# Mutating a minibinder against the Exosporium leader peptide

The target is the Exosporium leader peptide from Bacillales.

Target sequence: MAQLIDFASQEVSIGQMSLPLNLPAGTEVLLTSIFLNIANANVEVELSATVGWEAQLSLLPLVPEVIFRIRRGGFTPASTLIFQTTDSVFLGAGNLIPVLTSDLTTSLQRSDSPDTPTIAGTYQQYFLTAQLSGTGGATINGPVTLLGSIIG

Starting binder sequence: MKYIFEDEDEEVEVEVEVEVDEDVEVEVEVERDDGKVTITITYETSSGLYLRNRIEVFGKNLKRVRYRRRR

Folding the sequences together gives this model.
Amino acid sequence: MAQLIDFASQEVSIGQMSLPLNLPAGTEVLLTSIFLNIANANVEVELSATVGWEAQLSLLPLVPEVIFRIRRGGFTPASTLIFQTTDSVFLGAGNLIPVLTSDLTTSLQRSDSPDTPTIAGTYQQYFLTAQLSGTGGATINGPVTLLGSIIG
Amino acid sequence: MKYIFEDEDEEVEVEVEVEVDEDVEVEVEVERDDGKVTITITYETSSGLYLRNRIEVFGKNLKRVRYRRRR
Repeated sequence: MAQLIDFASQEVSIGQMSLPLNLPAGTEVLLTSIFLNIANANVEVELSATVGWEAQLSLLPLVPEVIFRIRRGGFTPASTLIFQTTDSVFLGAGNLIPVLTSDLTTSLQRSDSPDTPTIAGTYQQYFLTAQLSGTGGATINGPVTLLGSIIG
Repeated sequence: MKYIFEDEDEEVEVEVEVEVDEDVEVEVEVERDDGKVTITITYETSSGLYLRNRIEVFGKNLKRVRYRRRR
């Protein structure tokens, strides 16, 4: 029978001065992070994230895309990448009705098998980031949640 | 709706949830390149917007992939 060994959760609050967040083009932006106590090599880490965001569209053929990533150990391009998903919204060819914005919620779930730390009780930090790519714009409105569970 | 893809060495389970007031047709494409599997999910909403999600999974052993979108 699997047992829950550790659990962490984080939601970005208004007092953290991050929401609503207009994403800059092309820059990976930190949304939130959590810590998990990784005691040995044979655990499985289940990660779950939920992000509410708004695509900015226009009559031009824009394709806003947001790349959501979960990283371990940092939130820079060199940091270990656990999971990446790219969401995009676009008008189909021949669409005659303009849609200026679209509200979206992206949820993802992924397991991670981290390398064994040699020091017992070492915490690992997991980071949730977003990066605007494509054309058009995107705003992170929330909720932004990141959850982690260690199952042994 | 749940989609199961089976590769020679791996099984990928994709679960797609769309909370809308009508049925939608979902297109799912799986591409494999050394060290990465890409799952692309595309569907058209009743308003004529296409929603596309591209999921990149690194490594050779695929695990259950769950995707949920609420419009």

Every structure and outcome here comes from computation, and none has been measured in an assay.

## The strands facing target Asp87 and Ser107

The first mutant, p.Asn53Ser, gives a predicted gain in affinity and becomes the parent sequence. On the binder's fifth strand, Asn53 lies against target Asp87 and hydrogen-bonds to it, to target Thr85 and to the backbone of target Thr86. Ser53 keeps only the bond to Asp87. The contacts alone do not explain the gain, though a small hydroxyl side chain may fit here more comfortably than an amide.

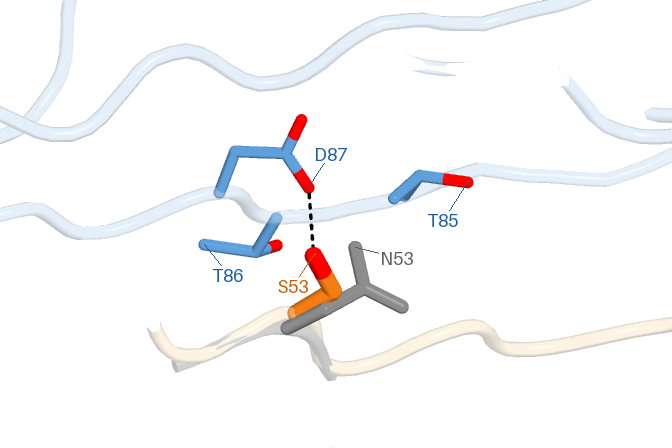
The p.Asn53Ser site, with the old side chain gray, the new one orange, and target Thr85, Thr86 and Asp87 blue. In every panel, a dashed line is a polar contact in that particular model; the text follows the consensus of the predictions, so the two can differ.

Combining p.Leu51Glu, p.Glu56Gln and p.Arg68Trp ranks far worse, and the mutant cannot be reliably placed on the target. In the parent sequence, Leu51 rests on target Val89 and Leu104, Glu56 hydrogen-bonds to target Gln84, and Arg68 pairs its backbone with target Ser107. Putting a charge in the hydrophobic site of Leu51 is a plausible cause, but that mutation is not tested alone.

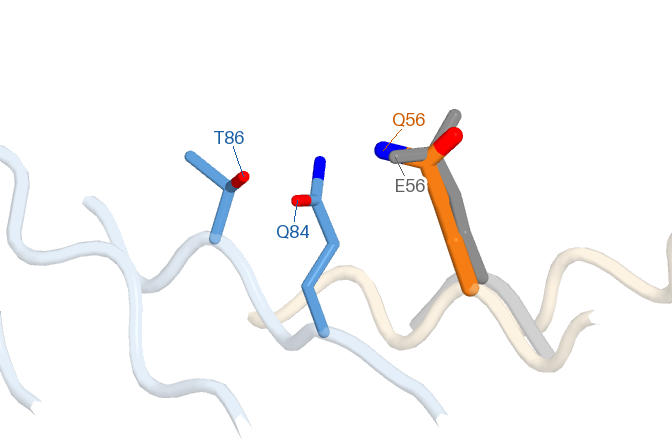
The p.Glu56Gln mutation, overlaid on the parent pose, with target Gln84 and Thr86.

The mutant with p.Tyr50Phe, p.Arg52Leu, p.Arg54Ala and p.Gly59Gln is expected to be a much weaker binder. The parent's Tyr50, Arg52 and Arg54 form a ladder of backbone hydrogen bonds with target Phe90, Ser88 and Thr86, while its loop residue Gly59 grazes target Arg110. Removing polar groups along this strand or stiffening the loop could be responsible, but there is no trustworthy model of the mutant complex to consult.

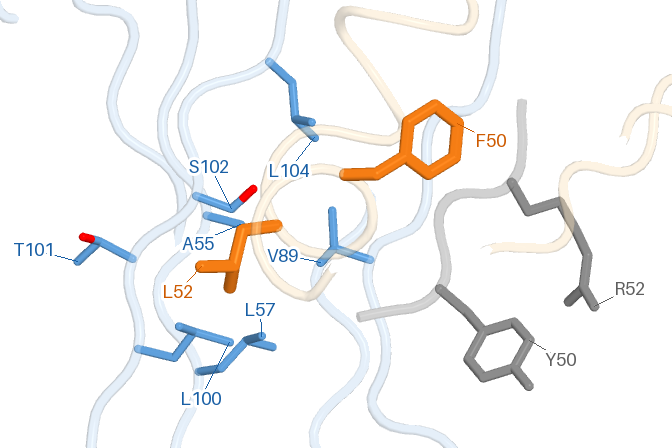
The p.Tyr50Phe and p.Arg52Leu mutations, overlaid on the parent pose, with target residues including Leu57, Val89 and Leu104.

On its own, p.Arg68Val leaves predicted affinity essentially unchanged, so the parent sequence stays. Valine makes the same backbone hydrogen bond from the binder's sixth strand to target Ser107 as arginine does. This suggests that the long, charged side chain contributes little here.

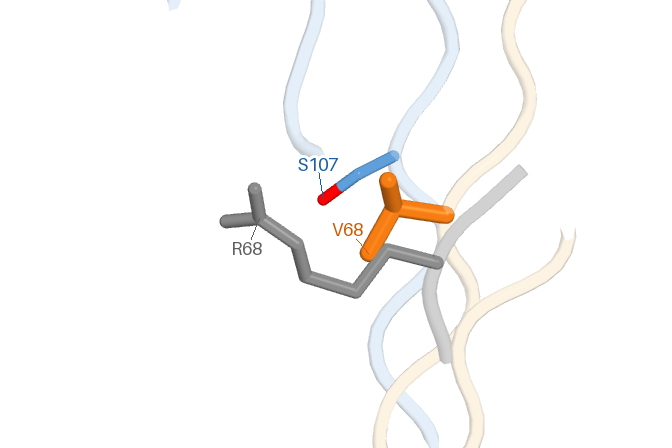
The p.Arg68Val site beside target Ser107.

## Around target Leu81, Ile82 and Arg110

Together, p.Phe58Met, p.Arg64Ile, p.Arg66Glu and p.Arg70Ser produce a large predicted loss and leave the binding mode uncertain. Binder Phe58 normally sits against target Leu81, with its backbone bonded to target Ile82 and Arg110. Binder Arg66 lies along target Gln109 and hydrogen-bonds to it, whereas Arg64 and Arg70 only skim the target. The missing ring and the charge reversal at position 66 are therefore the likelier suspects.

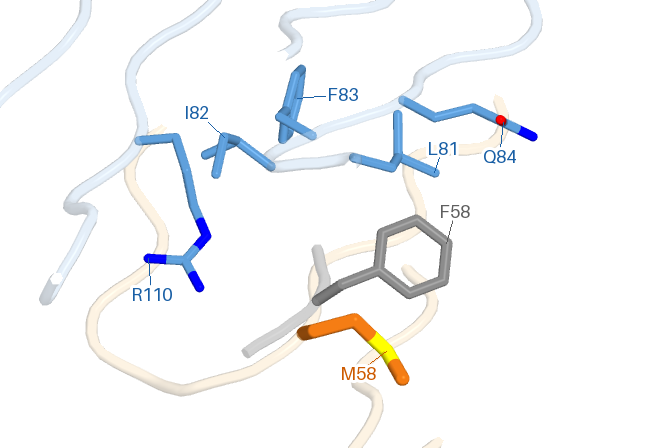
The p.Phe58Met site with target Leu81 through Gln84 and Arg110.

The set p.Ser53Glu, p.Phe58Tyr, p.Arg68Leu and p.Arg69Gly is expected to reduce affinity sharply. In the parent sequence, target Asp87 accepts a hydrogen bond from binder Ser53 and forms a salt bridge with binder Arg69. The mutant removes that positive partner and would place a carboxylate beside the aspartate. Repulsion is a reasonable guess, although no dependable complex emerges to support it.

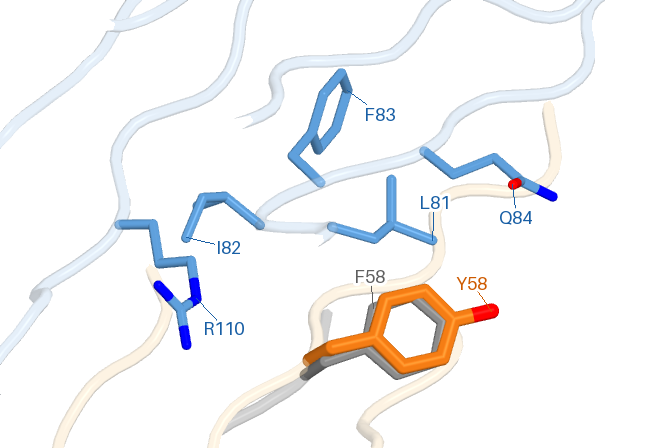
The p.Phe58Tyr site with target Leu81 through Gln84 and Arg110.

A mutant carrying p.Asp33Ser, p.Ser53Gly and p.Phe58Tyr ranks worse. Binder position 33 has no lasting contact before or after. Gly53 lacks the hydroxyl that bonds to target Asp87. Tyr58 keeps the backbone bond to target Arg110 but loses the contacts with target Leu81 and Ile82. Either change could outweigh a new hydrogen bond from the backbone of binder Arg52 to target Ser88.

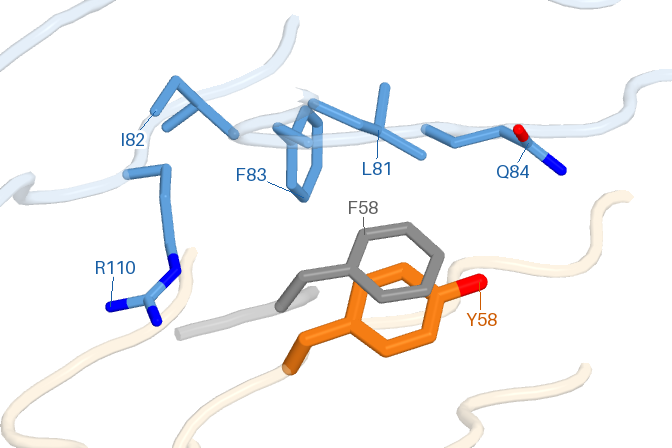
The p.Phe58Tyr mutation beside target Leu81, Ile82, Phe83, Gln84 and Arg110.

## Along target Thr86 to Phe90

The combination of p.Leu51Phe, p.Val65Ile, p.Arg68Val and p.Arg71Gln is expected to enhance affinity, and all four mutations enter the parent sequence. Where Leu51 touches target Val89 and Leu104, Phe51 lies against target Asp87. Val68 loses the backbone bond to target Ser107, and binder positions 65 and 71 give up faint contacts with target Gln109 and Asp103. The larger ring may help the binder settle differently, but the contacts offer no clear explanation and no single mutation can take the credit.

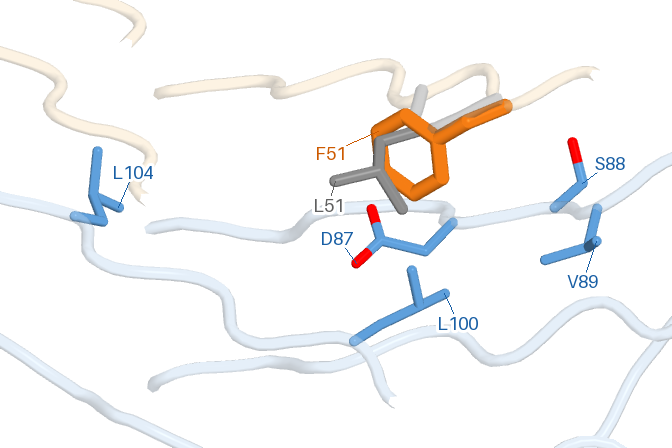
The p.Leu51Phe site with target Asp87, Ser88, Val89, Leu100 and Leu104.

Introducing p.Arg52Tyr, p.Ile55Leu and p.Lys63Glu brings a predicted loss. Tyr52 keeps the backbone pairing with target Ser88, spreads over target Val63, Glu65 and Phe90, and hydrogen-bonds to that glutamate. Leu55 meets target Phe83 as isoleucine does, and binder Glu63 just reaches target Ser111. Farther along the strand, however, binder Phe58 loses its packing and backbone bond with target Ile82. Richer contacts at one site may come at the expense of the fit elsewhere.

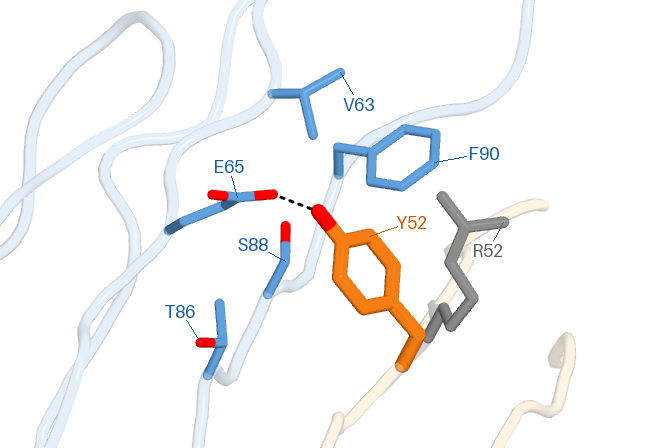
The p.Arg52Tyr site with target Val63, Glu65, Thr86, Ser88 and Phe90.

The single mutant p.Tyr50Glu ranks about level with the parent sequence and is not kept. Glu50 preserves the backbone bond to target Phe90 but gives up the tyrosine's packing against it. The aromatic contact appears dispensable, or is perhaps offset by a hydrogen bond gained between the backbone of binder Arg52 and target Ser88.

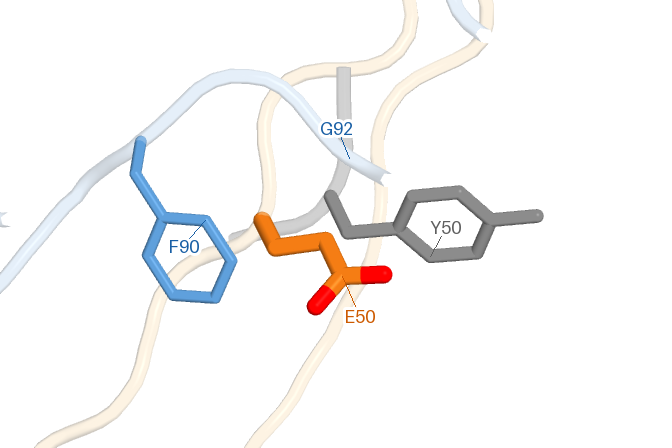
The p.Tyr50Glu site with target Phe90 and Gly92.

When p.Tyr50Glu comes with p.Arg54Glu and p.Arg69Gln, the mutant is expected to be a stronger binder, and it becomes the parent sequence. Glu50 and Glu54 retain the backbone bonds to target Phe90 and Thr86. Gln69 gives up the salt bridge to target Asp87, only brushing that residue and target Ser102. Because p.Tyr50Glu is neutral alone, the gain probably involves one or both of the other mutations. All three make the binder more negative, but the contacts do not show why this would help.

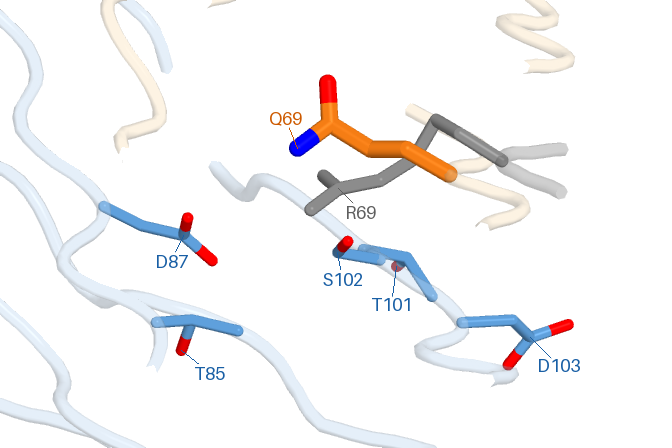
The p.Arg69Gln site with target Thr85, Asp87 and Thr101 through Asp103.

## The binder's sixth strand and loops

A large predicted loss follows p.Glu54Phe, p.Val57Trp, p.Arg66Gln and p.Tyr67Phe, with no convincing placement on the target. In the parent sequence, Tyr67 nestles against target Thr85 and Leu104, and Glu54 pairs with target Thr86. Binder Val57 lightly meets target Ile82, Phe83 and Leu108, and binder Arg66 skims target Thr105 and Ser107. Tryptophan may be too bulky at position 57, or the tyrosine hydroxyl may matter, but these effects cannot be separated.

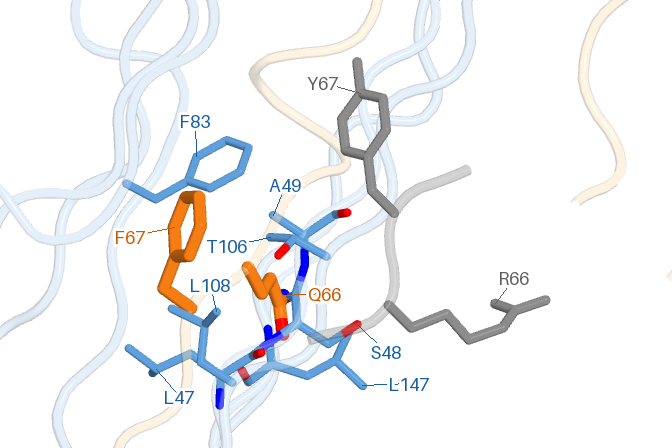
The p.Tyr67Phe and p.Arg66Gln mutations, overlaid on the parent pose, with target residues including Phe83, Thr106 and Leu108.

With p.Thr42Arg, p.Asn61Asp and p.Leu62Tyr, the binder ranks far worse and shifts on the target. Its loop residue Asn61 hydrogen-bonds to target Ser113, whereas Asp61 makes only glancing contact with target Ser113 and Asp115, possibly because like charges repel. Binder position 42 still lacks a stable contact, and position 62 stays at the fringe of target Arg110. New bonds form to target Thr85 and Gln109, but binder Phe58 no longer packs against target Ile82.

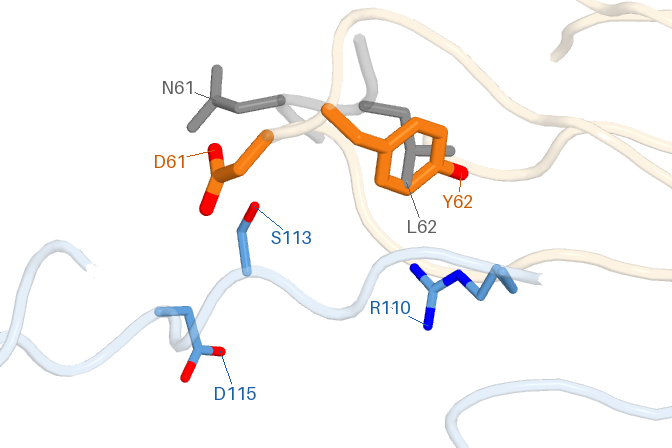
The p.Asn61Asp and p.Leu62Tyr sites, with the parent overlaid on the mutant pose, near target Arg110, Ser113 and Asp115.

By itself, p.Ile65Tyr is expected to reduce affinity greatly. Binder Ile65 has no persistent target contact, while Tyr65 presses against target Gln109 and Arg110, and neighboring binder Arg66 gains a backbone bond to Gln109. Once more, binder Phe58 loses its packing on target Ile82. Making room for the ring may disturb the seating of the adjacent strand.

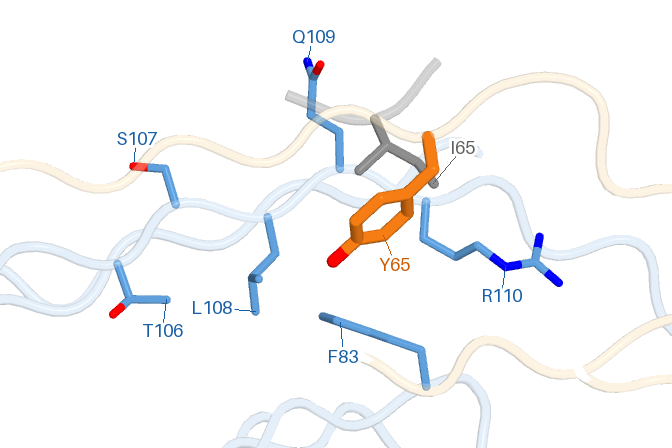
The p.Ile65Tyr site with target Phe83 and Thr106 through Arg110.

The mutation p.Glu10Gly gives a large predicted loss, and the mutant finds no well-defined position on the target. Glu10 sits in a binder loop without any lasting target contact, so the interface does not explain the result. Glycine might loosen the binder's own fold.

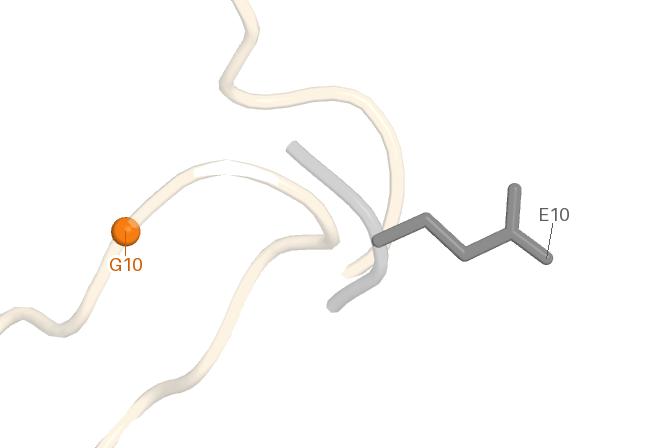
The p.Glu10Gly mutation, overlaid on the parent pose, with no target residue near enough to draw.

The mutant bearing p.Phe51His, p.Ser53Asn, p.Tyr67Phe and p.Gln69Arg ranks far below the parent sequence. In this parent, Phe51 covers target Val89 and Leu100, and His51 keeps only the valine contact. Binder residue 67 moves from target Thr85 and Leu104 to target Thr106 and Leu108. Asn53 regains its bond to target Thr85 and Arg69 its salt bridge to target Asp87, but binder Phe58 loses its packing on target Ile82. The restored polar contacts apparently cannot make up for the rearranged rings.

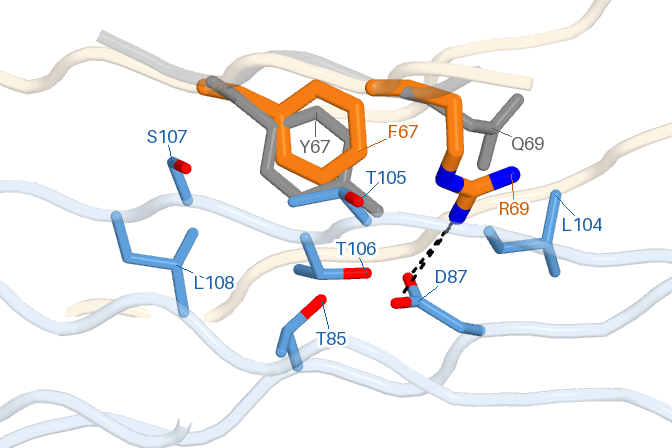
The p.Tyr67Phe and p.Gln69Arg sites with target Thr85, Asp87 and Leu104 through Leu108.

## The whole interface

The best design carries p.Tyr50Glu, p.Leu51Phe, p.Asn53Ser, p.Arg54Glu, p.Val65Ile, p.Arg68Val, p.Arg69Gln and p.Arg71Gln. It ranks far better than the starting binder, and its interface is predicted with confidence.

Final binder sequence: MKYIFEDEDEEVEVEVEVEVDEDVEVEVEVERDDGKVTITITYETSSGLEFRSEIEVFGKNLKRIRYVQRQ

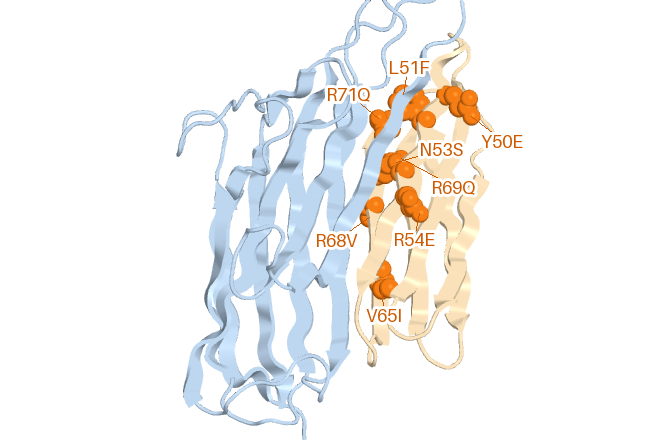
The final complex, with the target pale blue, the binder pale orange, and side chains that differ from the start as orange spheres.

The predictions favor a binder that pairs a strand with the target from Ile82 to Gly92, through the backbones of binder positions 48, 50, 52, 54, 56 and 58. Such bonds allow some freedom of side chain, and glutamate is accepted at 50 and 54. Hydrophobic binder residues complete the seam: Leu49 on target Val89 and Leu91, Phe51 on target Val89 and Leu100, Ile55 on target Phe83 and Thr85, and Phe58 on target Leu81 and Ile82. Opposite target Asp87, the preferred residue is a small hydrogen-bond donor, Ser53, and a salt bridge from position 69 appears unnecessary.

Beyond that strand, the favored design keeps Tyr67 against target Thr85 and Leu104, a neutral Asn61 bonded to target Ser113, Arg64 bonded to target Gln109, and Arg70 in a salt bridge with target Asp103, though none of these is tested alone.

The predictions argue directly against tyrosine at binder position 65 and glycine at 10. Less certainly, since the evidence comes from combined mutations, they disfavor acidic residues at 51, 53 and 61 and replacements for Phe58 or Tyr67. They also disfavor adding contacts at the cost of those between binder residue 58 and target Ile82, which are diminished in every lower-ranked mutant that can still be placed on the target.